The target was glutaredoxin from Leucobacter.

Target sequence: MPTQQITIFTAGPSCIQCRLTEKLLSSLGFAYELRPADALSDELRAQAMALGAVIQAPLVLVRDASGELAQAWGGYRPDLIDVLAGERMLAA

Starting nanobody, numbered sequentially along the chain: QVQLQESGGGLVQPGGSLRLSCAASGLTSPPNVWGWFRQAPGKEREFVAMIDLIVDSTDYADSVKGRFTISRDNGKNTVYLQMDSLKPEDTAVYYCAAFQVGRGPFDPPVPEPSWGQGTQVTVSS

Here is the predicted structure of the unmutated complex.
């Protein structure tokens, strides 16, 4: 199983897209780190934008096993989460 | 462009039950995520419950877990909020929200939710 690192920058418990993202990742057995959206550094914001992310809550960052930022997106993206789950199964 | 109409609010005694409905119209595609929010006078609007039809899941605020149930009308653009064991703290205007979540690299960013006009729920002790 590949070791991925997922970080979610959340706008808090009233953020509907954040709640959906956290619930889907948890239900699929993904571990993730939660951080407040206001802790997002200018460097990480720029890196996420360079990967094509729209900066909106939740901002989800996926790092590969080497620690390199491999994917980033904003908002609730069940399509992208489903791809992550499929990749995990294939790498078993 | 989605128009939402909440109904089913009213006055009830503590421990009572109400069932709220939210009907959607003006659709070209049905919403795939629905939610209920509430706002008491002088407070911020807060999350109550949601249903995600993409992955078939539900979620609830901690304050309502075990008492409220969100559900969907089969084959129709209507969702419900069953509210049991009501408390005075549940007094608020309840709003329905609906989303159409996009699913591809070329889809636009997720739009802001559509909101209904609200229905008053009053739990009087």
């Amino acid at each position: 199983m590949p070791t991925q690192q997922i970080t979610i920058f959340t706008a808090g418990p009233s953020c509907i897209q954040c709640r959906l993202t956290e619930k889907l990742l948890s239900s699929l057995g993904f571990a993730y780190e939660l951080r407040p959206a206001d802790a997002l550094s200018d460097e990480l914001r720029a890196q996420a934008m360079a990967l094509g992310a729209v900066i909106q809550a939740p901002l989800v960052l996926v790092r590969d096993a080497s620690g390199e930022l491999a994917q980033a997106w904003g908002g609730y993206r069940p399509d992208l989460i489903d791809v992550l789950a499929g990749e995990r199964m294939l790498a078993a | 462009q989605v128009q939402l109409q909440e109904s089913g609010g009213g006055l009830v005694q503590p421990g009572g039950s109400l069932r709220l409905s939210c009907a959607a119209s003006g659709l070209t595609s049905p919403p795939n995520v629905w939610g209920w929010f509430r706002q008491a006078p002088g407070k911020e609007r807060e999350f109550v419950a949601m249903i995600d039809l993409i992955v078939d899941s539900t979620d609830y605020a901690d304050s309502v877990k075990g008492r409220f149930t969100i559900s969907r009308d089969n084959g129709k653009n209507t969702v419900y909020l069953q509210m049991d064991s009501l408390k005075p703290e549940d007094t608020a205007v309840y709003y329905c929200a609906a989303f159409q979540v996009g699913r591809g690299p070329f889809d636009p960013p997720v739009p802001e939710p559509s909101w209904g006009q609200g229905t008053q729920v009053t739990v009087s002790s």

All structures and binding effects described here were computed, not measured in the laboratory.

The first variant carried D52N+S57A+F99Y. In the starting binder, D52 (CDR2) lay against target L20 and hydrogen-bonded to target Y76, S57 (CDR2) grazed target K23, and F99 (CDR3) rested on target I16. The predicted binding verdict was strongly unfavorable, and the starting design remained the baseline. No reliable complex emerged, leaving the responsible substitution unidentified.

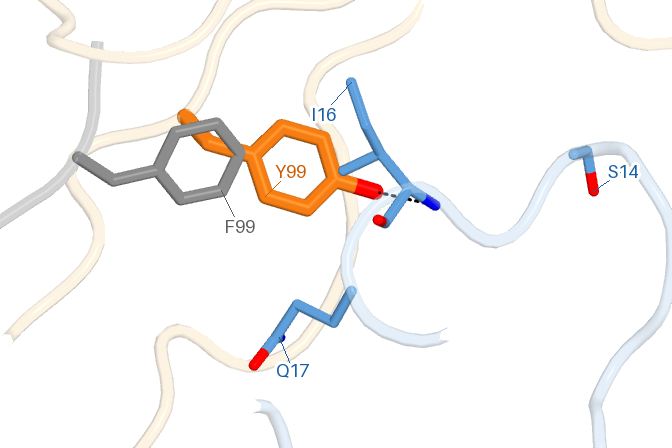
F99Y beside target S14, I16 and Q17, with the old side chain gray, the new one orange and target residues blue. These views use one predicted model apiece and draw its polar contacts as dashes; a bond that most other predictions lack is treated as absent in the text.

V33L+V101M altered CDR1 V33, which touched target L20, and CDR3 V101, which touched target Y76 and P78. Affinity was estimated to be lower than the baseline's. The binding mode was uncertain, but the longer side chains may have crowded sites suited to valine.

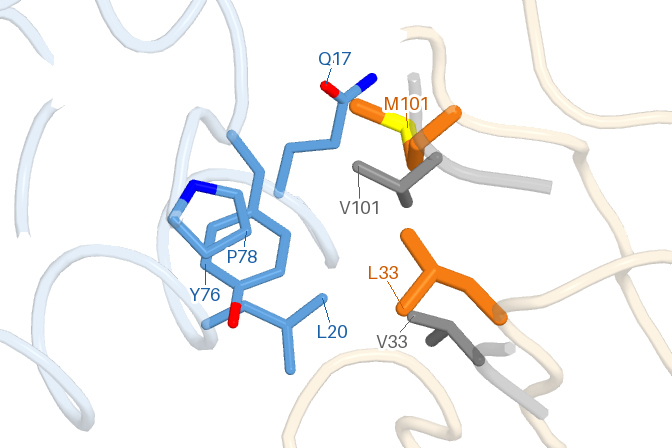
V33L+V101M with target Q17, L20, Y76 and P78.

N32D+F106H+D107A+V110P changed one CDR1 and three CDR3 residues, of which only V110 had a steady contact, with target Q17. Modelled recognition of the target improved, and this variant became the baseline. Binder P110 only brushed target Q56, while binder F99 gained target L20. The contacts did not clearly explain the improvement, although proline may have stiffened the loop.

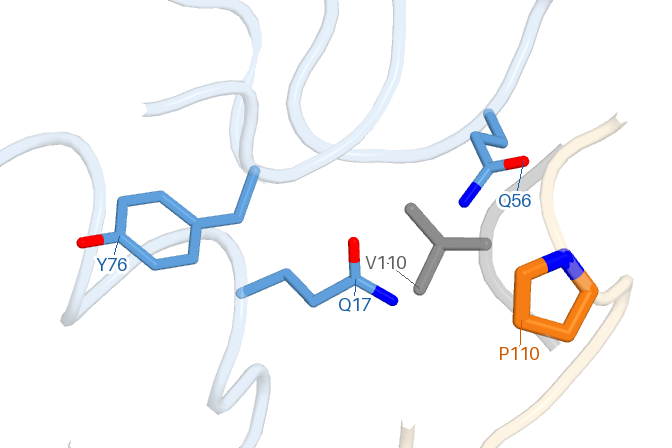
V110P with target Q17, Q56 and Y76.

M50V+D52L+I54N+V55E reworked CDR2, where M50 touched target I16 and L20, D52 engaged L20 and Y76, I54 met P78, and V55 met L24. The variant was expected to bind more weakly than the baseline. Binder V50 kept both partners, but L52 lost target Y76, N54 and E55 made no steady contact, and F99 left target L20. Losing a hydrogen bond and nonpolar contact together probably accounted for the decline.

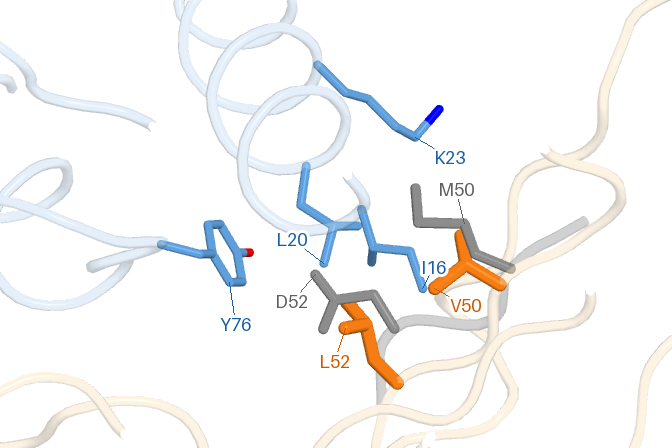
M50V+D52L with target I16, L20, K23 and Y76.

In S57I+G102P+P111R, the original S57 grazed target K23, CDR3 G102 made a backbone hydrogen bond to target R77, and CDR3 P111 had no steady partner. The substitutions produced tighter predicted binding and were carried forward. Binder I57 lay against target K23 and L24, P102 lost the hydrogen bond, and R111 skimmed target Q17. Binder M50 gained target R19 and P110 gained Q17 and Y76, while I54, V55 and F99 each lost a contact. Isoleucine plausibly suited the nonpolar surface of this target helix, though its effect was not isolated.

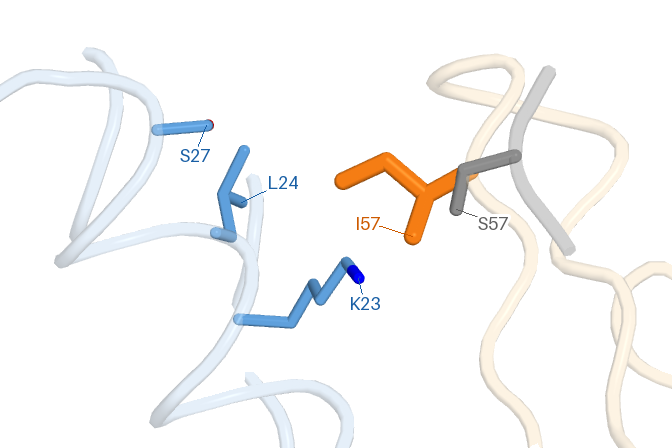
S57I with target K23, L24 and S27.

G35K+R111G replaced CDR1 G35 and CDR3 R111, which lightly touched target I16 and Q17, respectively. Computed binding came out much weaker than for the baseline. The model could not place the binder reliably; a long, charged lysine may have fitted poorly beside the target's hydrophobic I16.

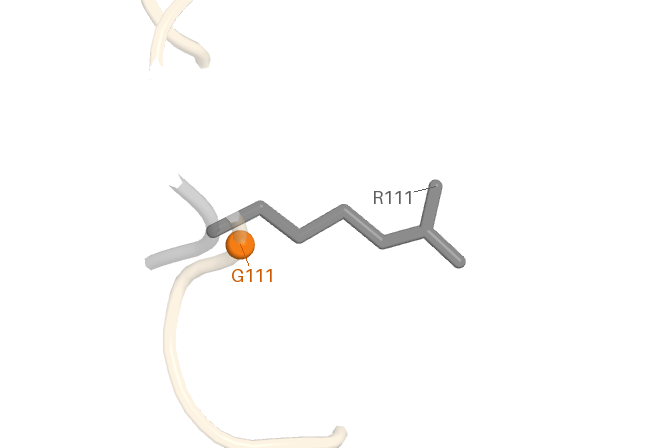
R111G, with the variant laid onto the earlier design's pose and no target residue near enough to draw.

D59H+P109G changed CDR2 D59, which formed salt bridges with target R19 and K23, and CDR3 P109, which rested on target V54, Q56 and G74. The predicted verdict on binding was strongly unfavorable. No dependable pose was found. Histidine removed the negative charge and glycine probably loosened the loop, and either could have been costly.

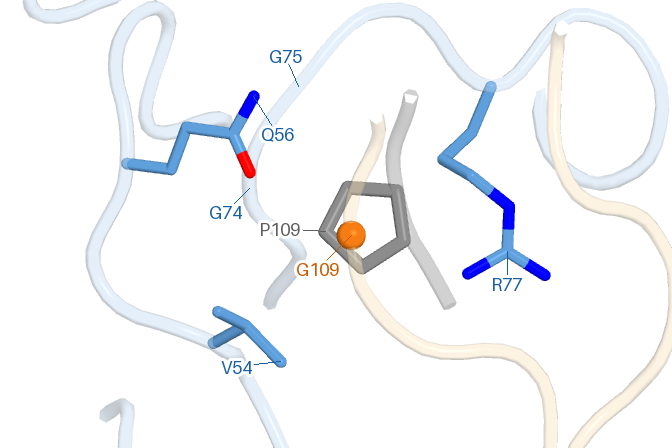
P109G with target V54, Q56, G74, G75 and R77.

T58S+D59E made conservative changes to CDR2 T58, which grazed target K23, and to D59, the partner of target R19 and K23. Estimated affinity fell below that of the baseline. Binder S58 kept the light contact, but E59 paired with target R19 alone, and binder D52 lost target L20. Aspartate's shorter reach apparently served the two basic residues better.

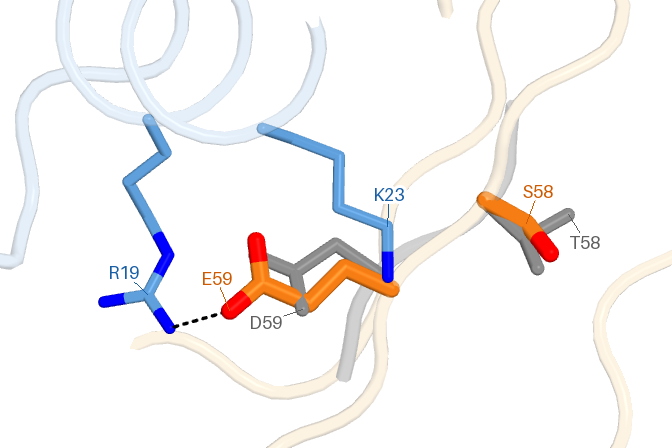
T58S+D59E with target R19 and K23.

D52I+R111Y replaced the binder's hydrogen-bond partner for target Y76 and the arginine skimming target Q17. Modelled recognition was far poorer than in the baseline. The pose was unresolved, but isoleucine's side chain could not have preserved that hydrogen bond.

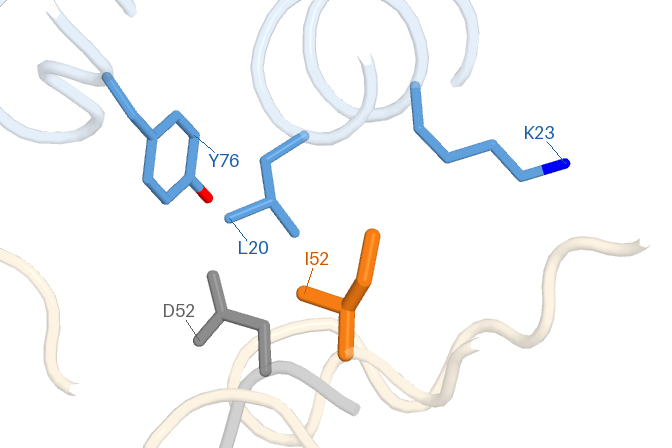
D52I with target L20, K23 and Y76.

P109E+P110V exchanged adjacent CDR3 prolines: P109 lay against target V54, Q56 and G74, while P110 touched Q17 and Y76 and hydrogen-bonded to Q56 through the backbone. Weaker binding than the baseline's was expected. Binder E109 had no steady partner, and V110 retained only target Q17. The rigid rings had probably held the loop against the target.

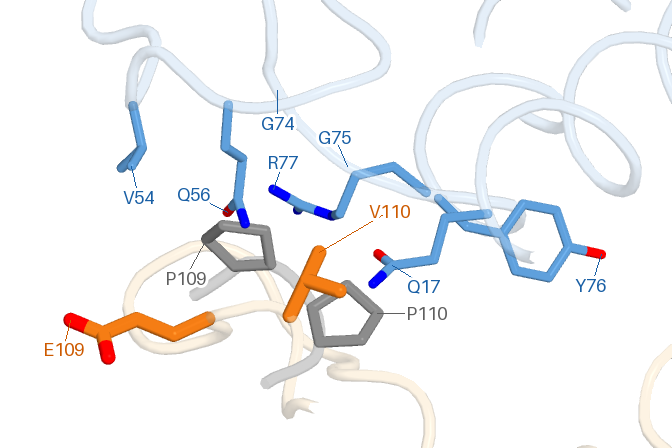
P109E+P110V with target Q17, V54, Q56, G74, G75, Y76 and R77.

D52T+P110D+R111K altered binder D52 (against target L20 and Y76), P110 (against Q17, Q56 and Y76) and R111 (near Q17). The result was much weaker predicted binding. Binder T52 only brushed target L20, D110 only brushed Q17, and K111 had no steady contact. Binder F47 and D59 gained contacts, but I57, F99 and V101 lost others. The loss of both substituted residues' contacts with target Y76 likely contributed.

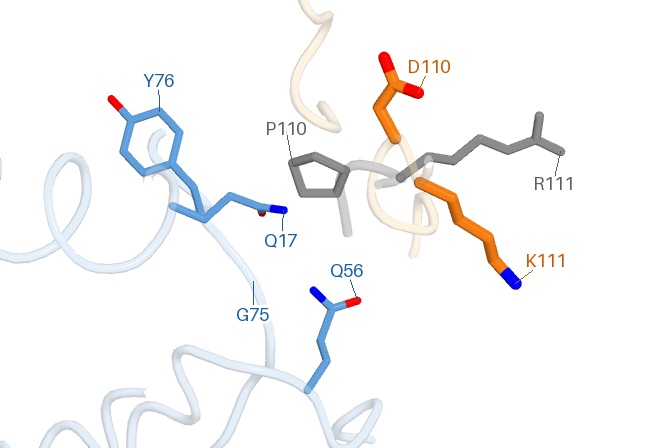
P110D+R111K with target Q17, Q56, G75 and Y76.

D52H+T58L+F99R again replaced binder D52, along with T58, near target K23, and F99, then touching target I16 and Q17. Computed binding came out far below the baseline's. No trustworthy complex was obtained. Besides the loss of aspartate, a charged arginine beside target I16 was a plausible liability.

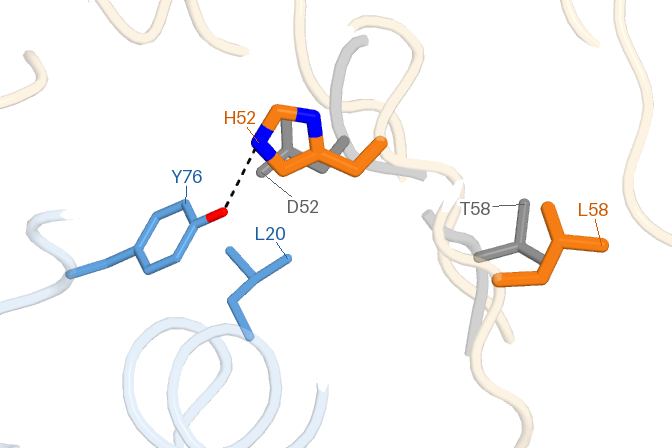
D52H+T58L with target L20 and Y76.

M50E+D59K changed binder M50, which lay against target R19 and L20, and D59, which bridged R19 and K23. The modelled binding verdict was strongly unfavorable. The binder's position was uncertain, but lysine would presumably repel the two basic residues, and glutamate would suit target L20 poorly.

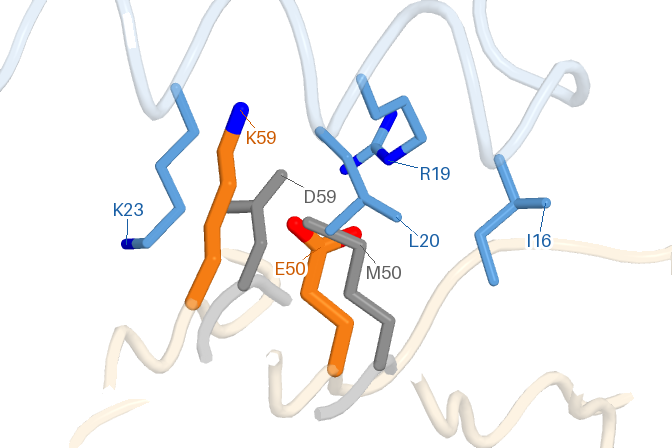
M50E+D59K with target I16, R19, L20 and K23.

I57L+F99Y+R111L replaced binder I57 (against target K23 and L24), F99 (against I16 and Q17) and R111 (near Q17). Affinity was estimated to be lower than for the baseline. Binder L57 kept its partners and added target S27, Y99 shifted to target L20, and L111 made no steady contact. Binder V55 and G104 gained contacts, but P110 lost target Q56 and Y76, and F37 lost S14. Rearrangement of CDR3 seemed a likelier cause than the leucine at position 57.

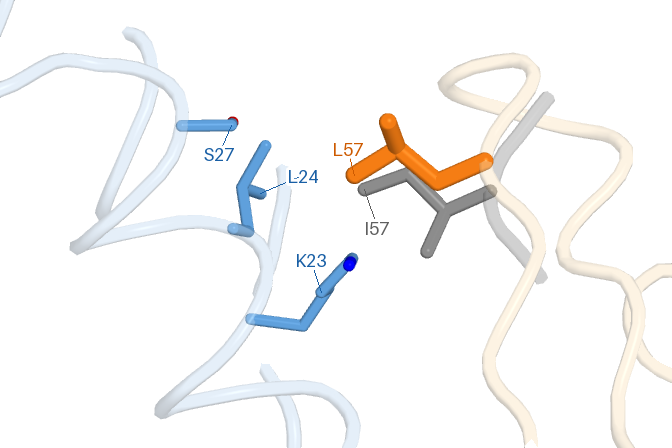
I57L with target K23, L24 and S27.

Q100R+G104Q changed CDR3 Q100, which had no steady partner, and G104, which grazed target D79. Predicted recognition improved greatly, and the variant became the baseline. Neither new side chain contacted the target steadily. Instead, binder H106 gained target D79 and P108 gained R77; P109 traded close contact with V54 and Q56 for Q17, and P110 no longer rested on Q17. The benefit was probably indirect, through a repositioned loop.

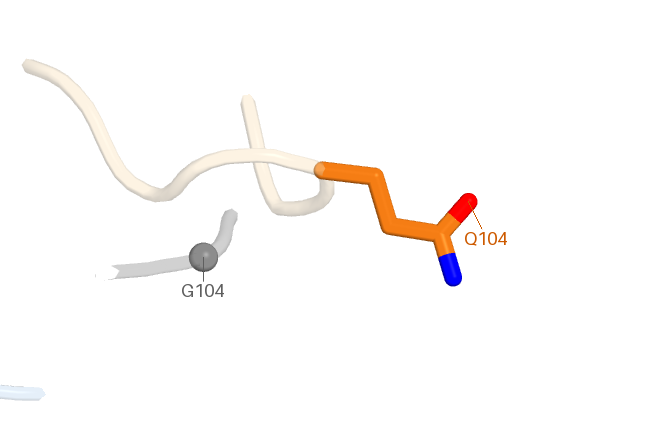
G104Q, with the old binder laid onto the new pose and no target residue near enough to draw.

V55G+H106R+R111Q replaced binder V55, which grazed target Y76, H106, which touched D79, and R111, which by then lay against Q56 and hydrogen-bonded to the I55 backbone. The variant was expected to bind much more weakly than the baseline. Binder G55 and Q111 had no steady contacts, and R106 only brushed target R77. Despite some gains elsewhere, binder P108 lost target R77, and P109 lost Q17 and its backbone hydrogen bond to Q56. The substitutions appeared to undo the preceding loop arrangement.

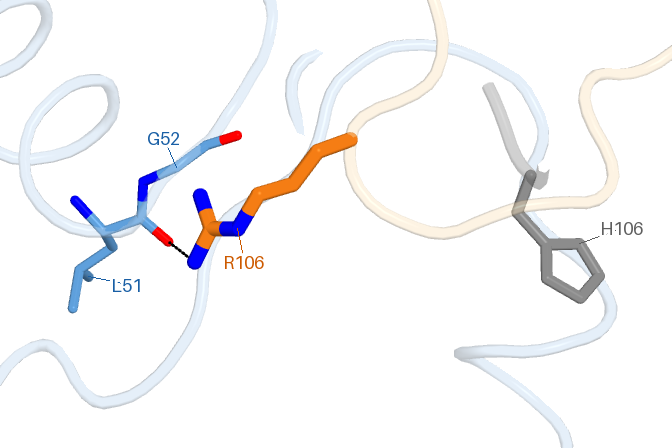
H106R with target L51 and G52, the old binder laid onto the new pose.

V33M+D52W enlarged two binder residues touching target L20, of which D52 also hydrogen-bonded to target Y76. The pair produced far weaker predicted binding. No credible pose emerged, possibly because the bulkier side chains crowded target L20.

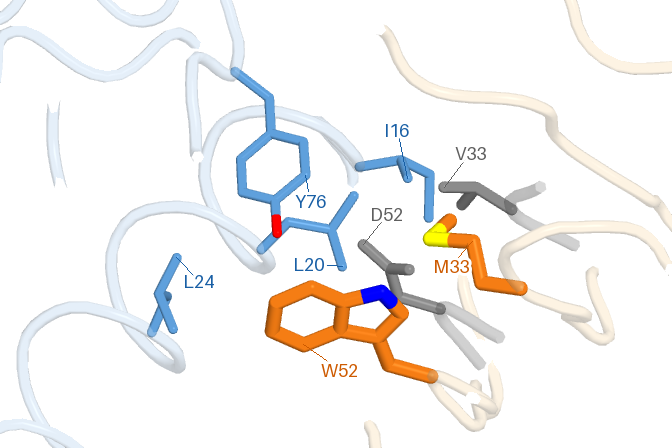
V33M+D52W with target I16, L20, L24 and Y76.

The best design overall carried N32D+S57I+Q100R+G102P+G104Q+F106H+D107A+V110P+P111R. It was predicted to bind far better than the starting nanobody, with a confidently modelled interface.

Final sequence: QVQLQESGGGLVQPGGSLRLSCAASGLTSPPDVWGWFRQAPGKEREFVAMIDLIVDITDYADSVKGRFTISRDNGKNTVYLQMDSLKPEDTAVYYCAAFRVPRQPHAPPPREPSWGQGTQVTVSS

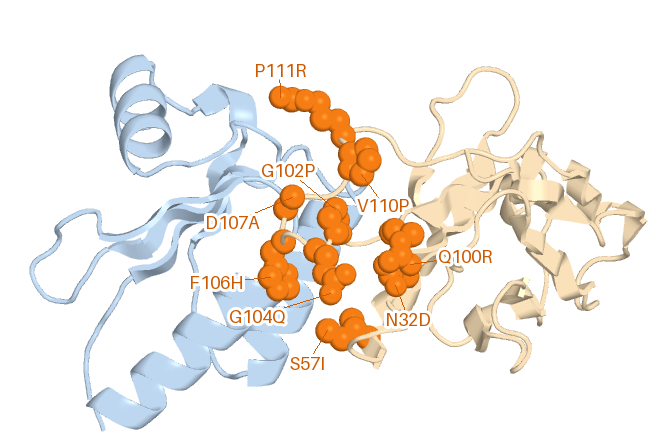
The final complex, with the target pale blue, the binder pale orange and side chains differing from the start as orange spheres.

The predictions favored nonpolar cover for the target helix bearing I16, L20 and L24, supplied by binder V33, F37, M50, I57 and F99. They also favored two aspartates: binder D52, hydrogen-bonded to target Y76, and D59, paired with target R19 and K23. Framework F47 and Y60 added backbone hydrogen bonds to target S14 and R19. In CDR3, the preferred arrangement placed V101 on target Y76 and P78, H106 on D79, prolines 108–110 along Q17, Q56 and G75–R77, and R111 at I55 and Q56. R100 and Q104 were favored together despite lacking steady contacts.

The predictions disfavored replacing either aspartate, enlarging binder V33, introducing charge beside target I16 or L20, and exchanging binder P109, P110 or R111. Because every variant combined substitutions, these preferences for individual positions remained inferences.